# Editing an antibody Fv against a putative pre-16S rRNA nuclease

The target was a putative pre-16S rRNA nuclease from a Flavobacteriales bacterium, possibly a single domain of it.

Target sequence: MPGKLLAIDFGTKRTGFAITDDLQIIATALTTVPTHKVFEYIEELLLKEKISSFIVGFPKDLKGRNTNSTAHVSSFIKKLQKQYNNIPIFKIDERFTSKIAKQTILSSGVKKNIRKKKELVDKISATIILQSYLDLRH

Starting Fv, numbered sequentially along each chain: VH: EVQLQQSGTVLARPGASVKMSCEASGYDFARSRMHWLKKRPGQGLEWIGTIIPFNDYISYNQRFKGKAKLTAVTSTSTAYMELSSLTNEDSAVYYCTRTKDEGEFSWALLYWGQGTTLTVSS VL: DIQMTQTTSSLSASLGDRVTISCRASQDIGGRLTWYQQKPDGTVKLLIYYSSKLQSGVPSRFSGSGSGTDYSLTISNLEQEDVANYFCQQSFIYPLTFGGGTKLEIK

All structures described here, and all gains, losses and ties in binding, were computational estimates rather than measurements.

1. The first design combined VH R31Y with VL I93N, and its expected binding was weaker than that of the starting Fv, the first incumbent. VH R31, in CDR-H1, had hydrogen-bonded to the backbone of target L47 and K48, whereas tyrosine only grazed L47. In CDR-L3, asparagine kept the isoleucine's packing against target K79 and added a hydrogen bond to it. The lost backbone bonds may have outweighed this gain.

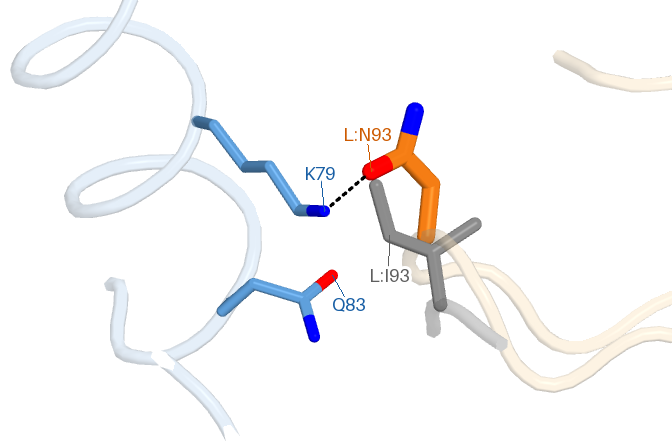
VL I93N beside target K79 and Q83, with the old side chain gray, the new one orange and target residues blue. Dashes in these pictures mark polar contacts in a single prediction; the text counts only contacts that most of the models share.

2. The design with VH S59D and VL Y94S was predicted to bind far less avidly than the incumbent. It could not be placed on the target with confidence, so its contacts were unknown. VL Y94 had packed against target Q83 and hydrogen-bonded to it through its own backbone, while VH S59, in CDR-H2, had brushed target Q83 and N85. Removing the ring, adding a charge nearby, or both could have been responsible.

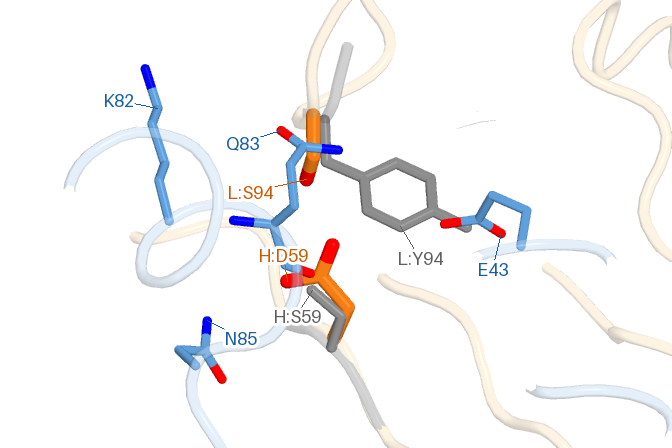
VL Y94S and VH S59D laid onto the earlier design's pose, with target E43, K82, Q83 and N85.

3. VH R33H, VH F54R and VL Y50H together gave a large predicted regression from the incumbent, with no reliable docked structure. VH R33 had formed a salt bridge with target E43, VH F54 had lain against target L47, K48 and E49, and VL Y50 had hydrogen-bonded to target E40. Histidine is shorter than arginine and mostly uncharged, making it an unlikely substitute in the salt bridge, but no single edit could be blamed.

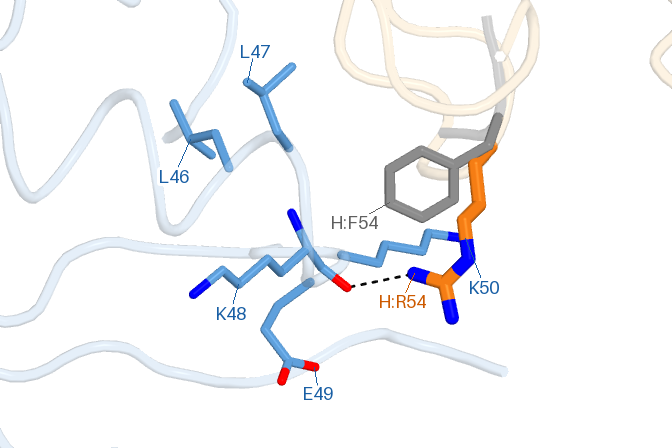
VH F54R beside target L46 through K50.

4. With VH R31T, S32G and F105M in place, the Fv was modelled as binding worse than the incumbent. Threonine, like tyrosine before it, lost the hydrogen bonds from VH position 31 to the target backbone. Glycine gave up the serine's slight contact with target L47. In CDR-H3, F105 had rested on target E40 and E44, but the flexible methionine found no lasting contact. Each edit thus removed something without replacing it.

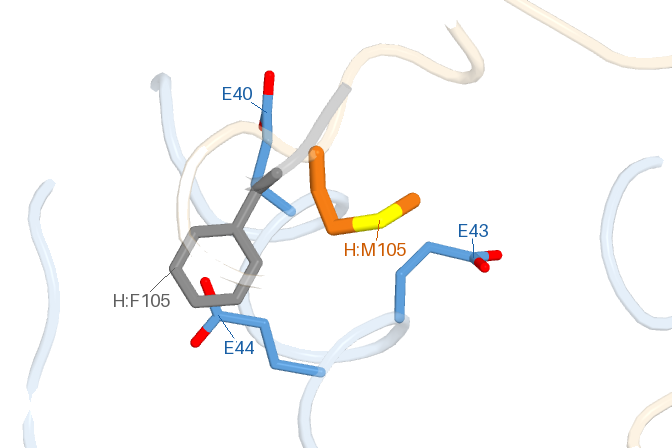
VH F105M beside target E40, E43 and E44.

5. For the design with VH E102I, VH W107R and VL P95E, expected binding was weaker than the incumbent's. Isoleucine packed on target E44 and L47, where the glutamate had only skimmed L47. Arginine, however, lost the tryptophan's packing on target E43 and formed no steady salt bridge, despite its complementary charge. VL E95 lost the proline's light touch on target K82. Elsewhere, VL Y94 gained packing on target E43, but VH N55 lost its bond to the target E49 backbone and VL I93 left target K79.

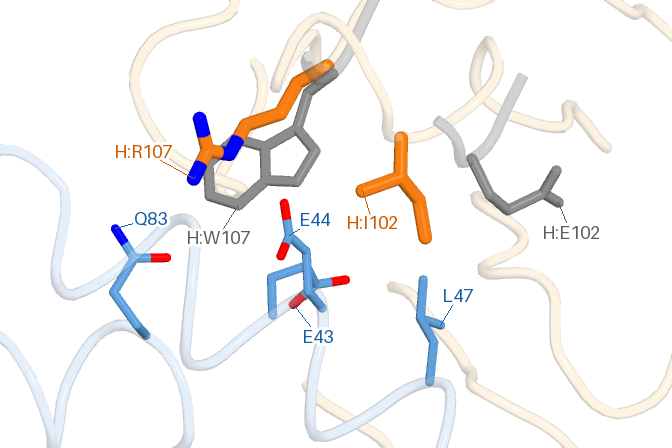
VH W107R and E102I beside target E43, E44, L47 and Q83.

6. The design carrying VH N55E, VH W107R and VL Y94T was computed to bind much less avidly than the incumbent, and its position on the target was uncertain. VH N55 had hydrogen-bonded to the backbone of target L46 and E49 and packed on K50. An asparagine amide can donate hydrogen bonds to backbone carbonyls, which a charged glutamate cannot. That offered one explanation, although the rings that had packed on target E43 and Q83 were removed too.

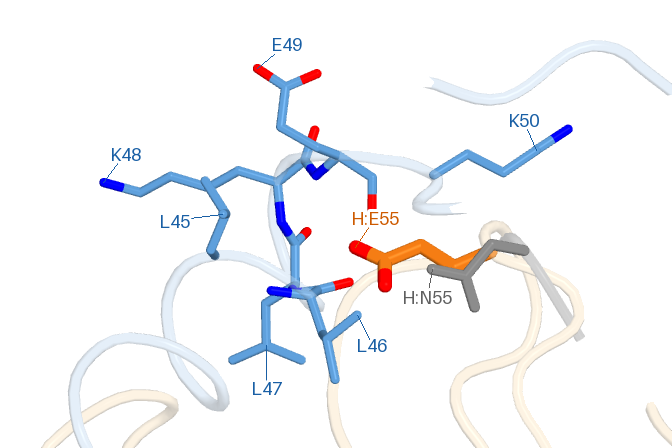
VH N55E laid onto the earlier design's pose, with target L45 through K50.

7. VH Y57V, E102S and F105Y gave a predicted improvement, and this design became the incumbent. In CDR-H2, Y57 had packed on target Y84 and I87. Valine retained only the I87 contact, but the backbone of neighboring VH D56 gained a hydrogen bond to target N86. Neither S102 nor Y105 touched the target steadily in this model. The smaller valine may have let CDR-H2 settle against the target loop, while removing E102 may have eased repulsion from the acidic target helix nearby.

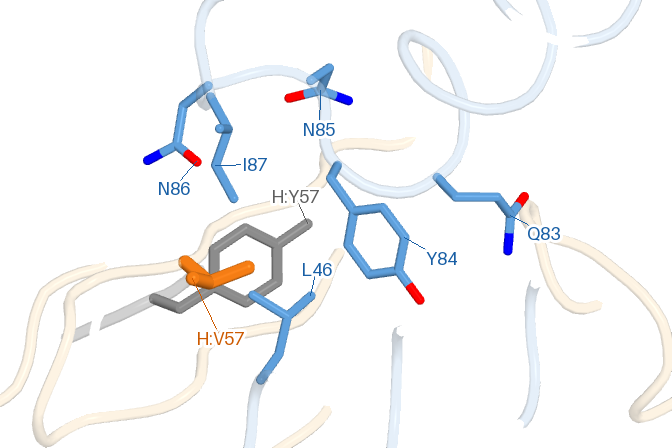
VH Y57V beside target L46 and Q83 through I87.

8. With VH S59A and VL Y94M, the Fv was modelled as binding about as well as the incumbent, and neither edit was kept. Alanine lost the hydrogen bond that S59 now made to the target Q83 backbone. Methionine preserved both the packing and the backbone bond of VL Y94 with target Q83, suggesting that this position did not require a ring. New packing of VH F54 on target K48 and a main-chain bond between VH I58 and target N86 may have offset the loss.

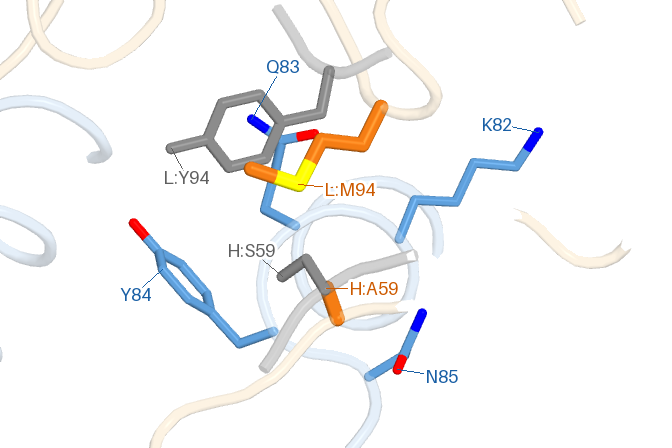
VH S59A and VL Y94M beside target K82 through N85.

9. For the design with VH R31K, VH S59G and VL R32K, expected binding fell below the incumbent's. VH K31 lost the hydrogen bond to the target K48 backbone, and G59 lost the one to the target Q83 backbone. In CDR-L1, lysine failed to maintain the salt bridge between R32 and target E40. Added packing by VH F54 and Y105 did not compensate. Both lysines conserved charge, so arginine's reach and hydrogen-bonding geometry probably mattered.

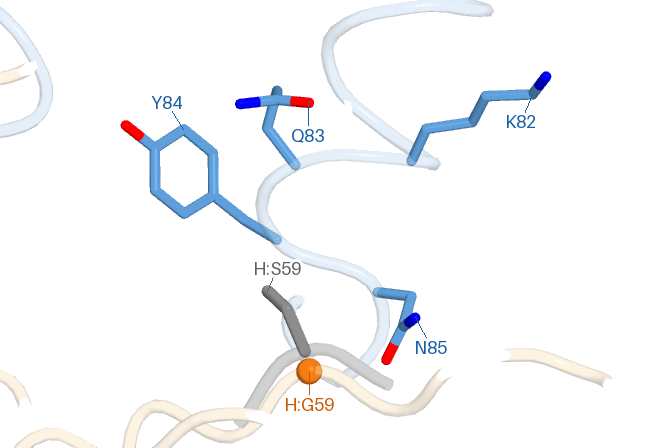
VH S59G beside target K82 through N85.

10. The design with VH I58V and VL Y94E was predicted to bind far less avidly than the incumbent, and no trustworthy complex emerged. VH I58 had only brushed target N85 and N86, and valine was a conservative replacement. Suspicion therefore fell mainly on VL position 94, where a carboxylate replaced the ring that had packed on target Q83. Serine and threonine there had also accompanied large predicted losses, though always alongside other edits.

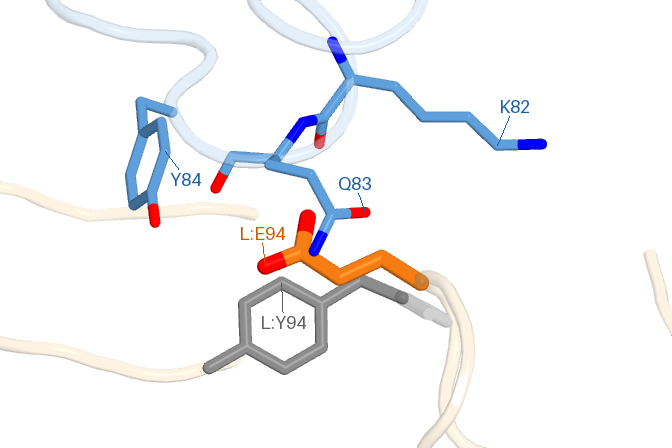
VL Y94E laid onto the earlier design's pose, with target K82, Q83 and Y84.

11. VH S102G and VL Y94F produced a computed gain in binding, and both were carried into a new incumbent. Phenylalanine kept the packing and backbone bond with target Q83, so the tyrosine hydroxyl appeared dispensable. VH G102 just reached target E44, where serine had made no steady contact, and the adjacent G103 gained a backbone hydrogen bond to E44. VL I93 also began packing on target Q83. Glycine's flexibility may have let CDR-H3 approach the helix more closely.

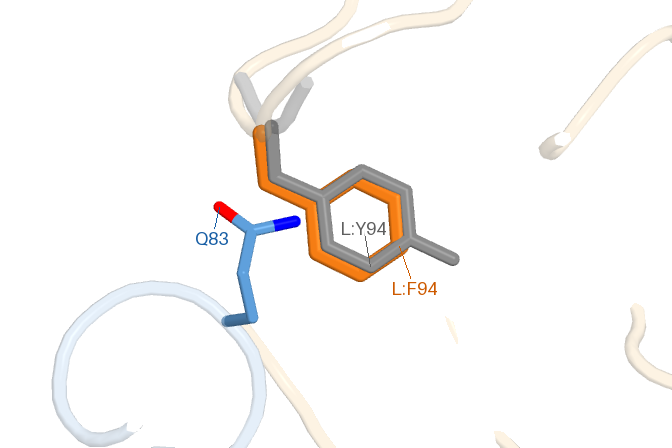
VL Y94F beside target Q83.

12. With VH S32A, VL F92Y and VL I93R in place, the Fv was modelled as binding worse than the incumbent. VL I93 had packed on target K79 and Q83, but arginine merely grazed F39 and Q83, perhaps because its charge was unwelcome near K79. VH A32 and VL Y92 lost faint contacts with target L47 and K79, respectively. The hydrogen bonds from VH G103 to target E44 and from VL R32 to the target H36 backbone also disappeared, despite gains at VH F54, Y60 and Y105.

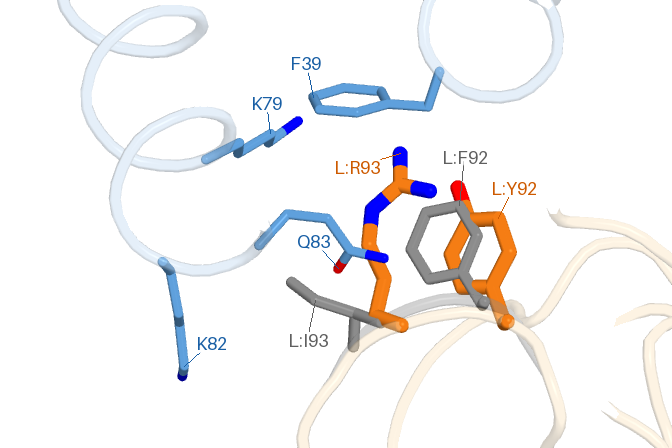
VL I93R and F92Y beside target F39, K79, K82 and Q83.

13. For the design with VH N55D, VH W107N and VL I93Q, expected binding was much weaker than the incumbent's, and the docking was unreliable. Aspartate matches asparagine in size but lacks its donor group, so it probably could not sustain the bonds to the backbone of target L46 and E49. The other edits replaced VH W107, which had packed on and hydrogen-bonded to target E43, and VL I93, which had packed on target K79 and Q83. Either might have contributed.

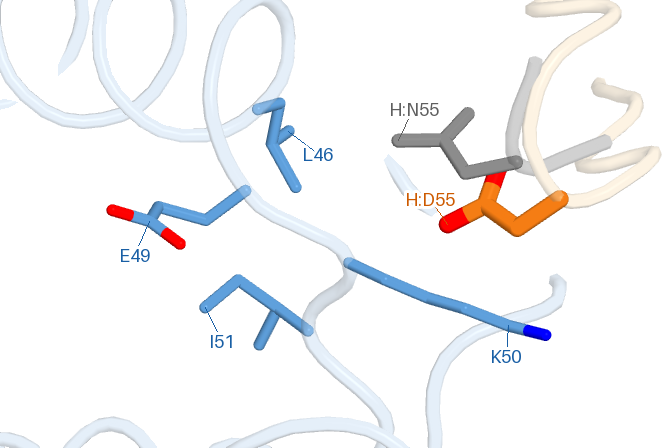
VH N55D laid onto the earlier design's pose, with target L46, E49, K50 and I51.

14. The design with VH R31H, VH W107Q and VL F92D was predicted to bind more avidly than the incumbent, and replaced it. VL F92 had scarcely reached target K79, whereas D92 engaged it through both a salt bridge and a backbone hydrogen bond. VH H31 bonded to the target backbone at L47 instead of K48, keeping a type of contact that tyrosine, threonine and lysine had lost. VH Q107 only brushed target E43, so the tryptophan was dispensable in this combination. VH S59 and Y60 gained hydrogen bonds to target N85 and VH F54 packed on target K48, while the VH G103 bond to target E44 and VL I93 packing on target Q83 lapsed. The new charge pair was an attractive explanation, but it was not tested alone.

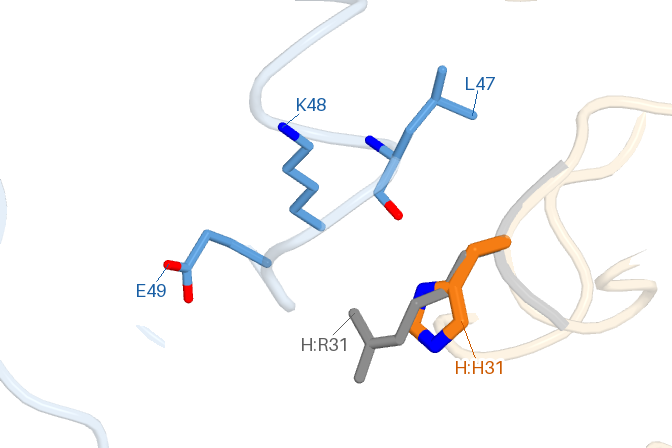
VH R31H beside target L47, K48 and E49.

15. VH V57Y, VH Y105S and VL R32D gave a large predicted regression from the incumbent. VL D32 lost the arginine's salt bridge with target E40 and its bond to the target H36 backbone, and presumably repelled E40. VH Y105 had by now come to pack on target E40 and E44, but serine reached only E40. The restored VH Y57 added packing on target Y84 and a bond to the N85 backbone. Yet VH D56 and S59 lost their bonds to target N86 and Q83, and VH I52 left target L46. As in design 7, the larger residue made more contacts of its own while its neighbors fared worse.

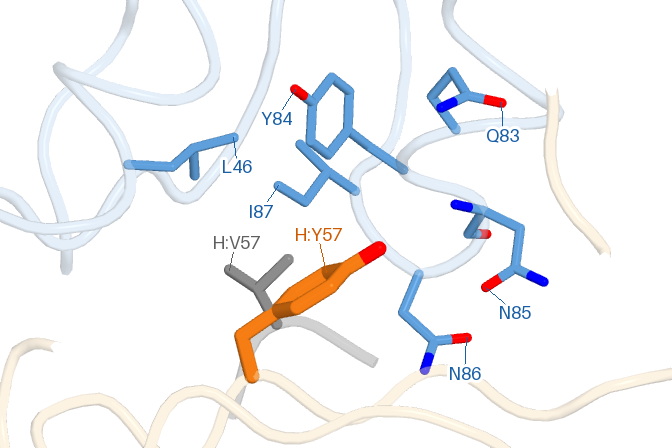
VH V57Y beside target L46 and Q83 through I87.

16. With VL R32K and D92G in place, the Fv was modelled as binding worse than the incumbent. Lysine again failed to hold target E40 and also lost the bond to the target H36 backbone. Glycine surrendered the salt bridge and backbone bond with target K79, and VL I93 no longer packed on target K82. The result supported the value of these charge pairs without separating their contributions.

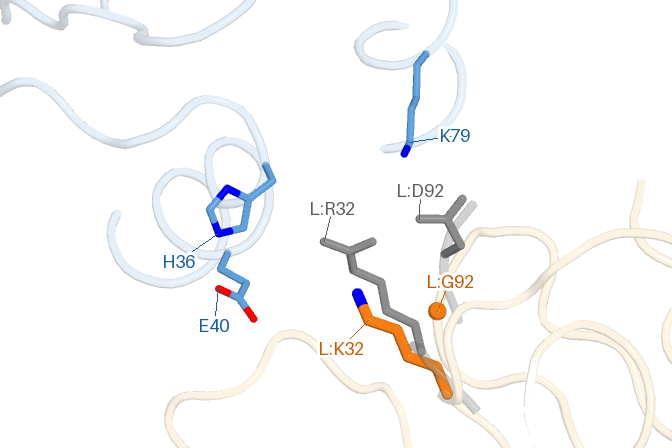
VL D92G and R32K beside target H36, E40 and K79.

Design 14 was therefore the best overall, with a confidently modelled interface and predicted binding far better than that of the starting Fv. It carried VH R31H, Y57V, E102G, F105Y and W107Q, together with VL F92D and Y94F.

Final Fv: VH: EVQLQQSGTVLARPGASVKMSCEASGYDFAHSRMHWLKKRPGQGLEWIGTIIPFNDVISYNQRFKGKAKLTAVTSTSTAYMELSSLTNEDSAVYYCTRTKDGGEYSQALLYWGQGTTLTVSS VL: DIQMTQTTSSLSASLGDRVTISCRASQDIGGRLTWYQQKPDGTVKLLIYYSSKLQSGVPSRFSGSGSGTDYSLTISNLEQEDVANYFCQQSDIFPLTFGGGTKLEIK

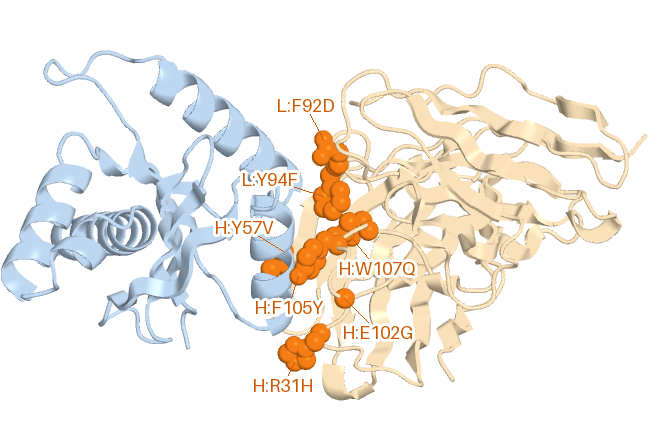
The final complex, with the target pale blue, the binder pale orange and side chains that differ from the start as orange spheres.

Since edits always came in groups, the preferences at individual positions remained inferences. The predictions favored well-placed charge pairs: VL R32 with target E40, VH R33 with target E43, and VL D92 with target K79. They also favored hydrogen bonds to the target backbone, from histidine or arginine at VH 31, asparagine at VH 55 and serine at VH 59, with the CDR-H2 main chain bonding to target N85 and N86.

For packing, the favored design placed VH I52 and F54 over target L46 through E49, a compact VH V57 on target I87, and an aromatic VH 105 on target E40 and E44. VL I93 lay against target K79 and K82, and target Q83 suited a large, mainly nonpolar side chain at VL 94. The predictions argued against acids at VH 55, small polar or acidic residues at VL 94, arginine at VL 93 or VH 107, and replacing VL R32, even with lysine.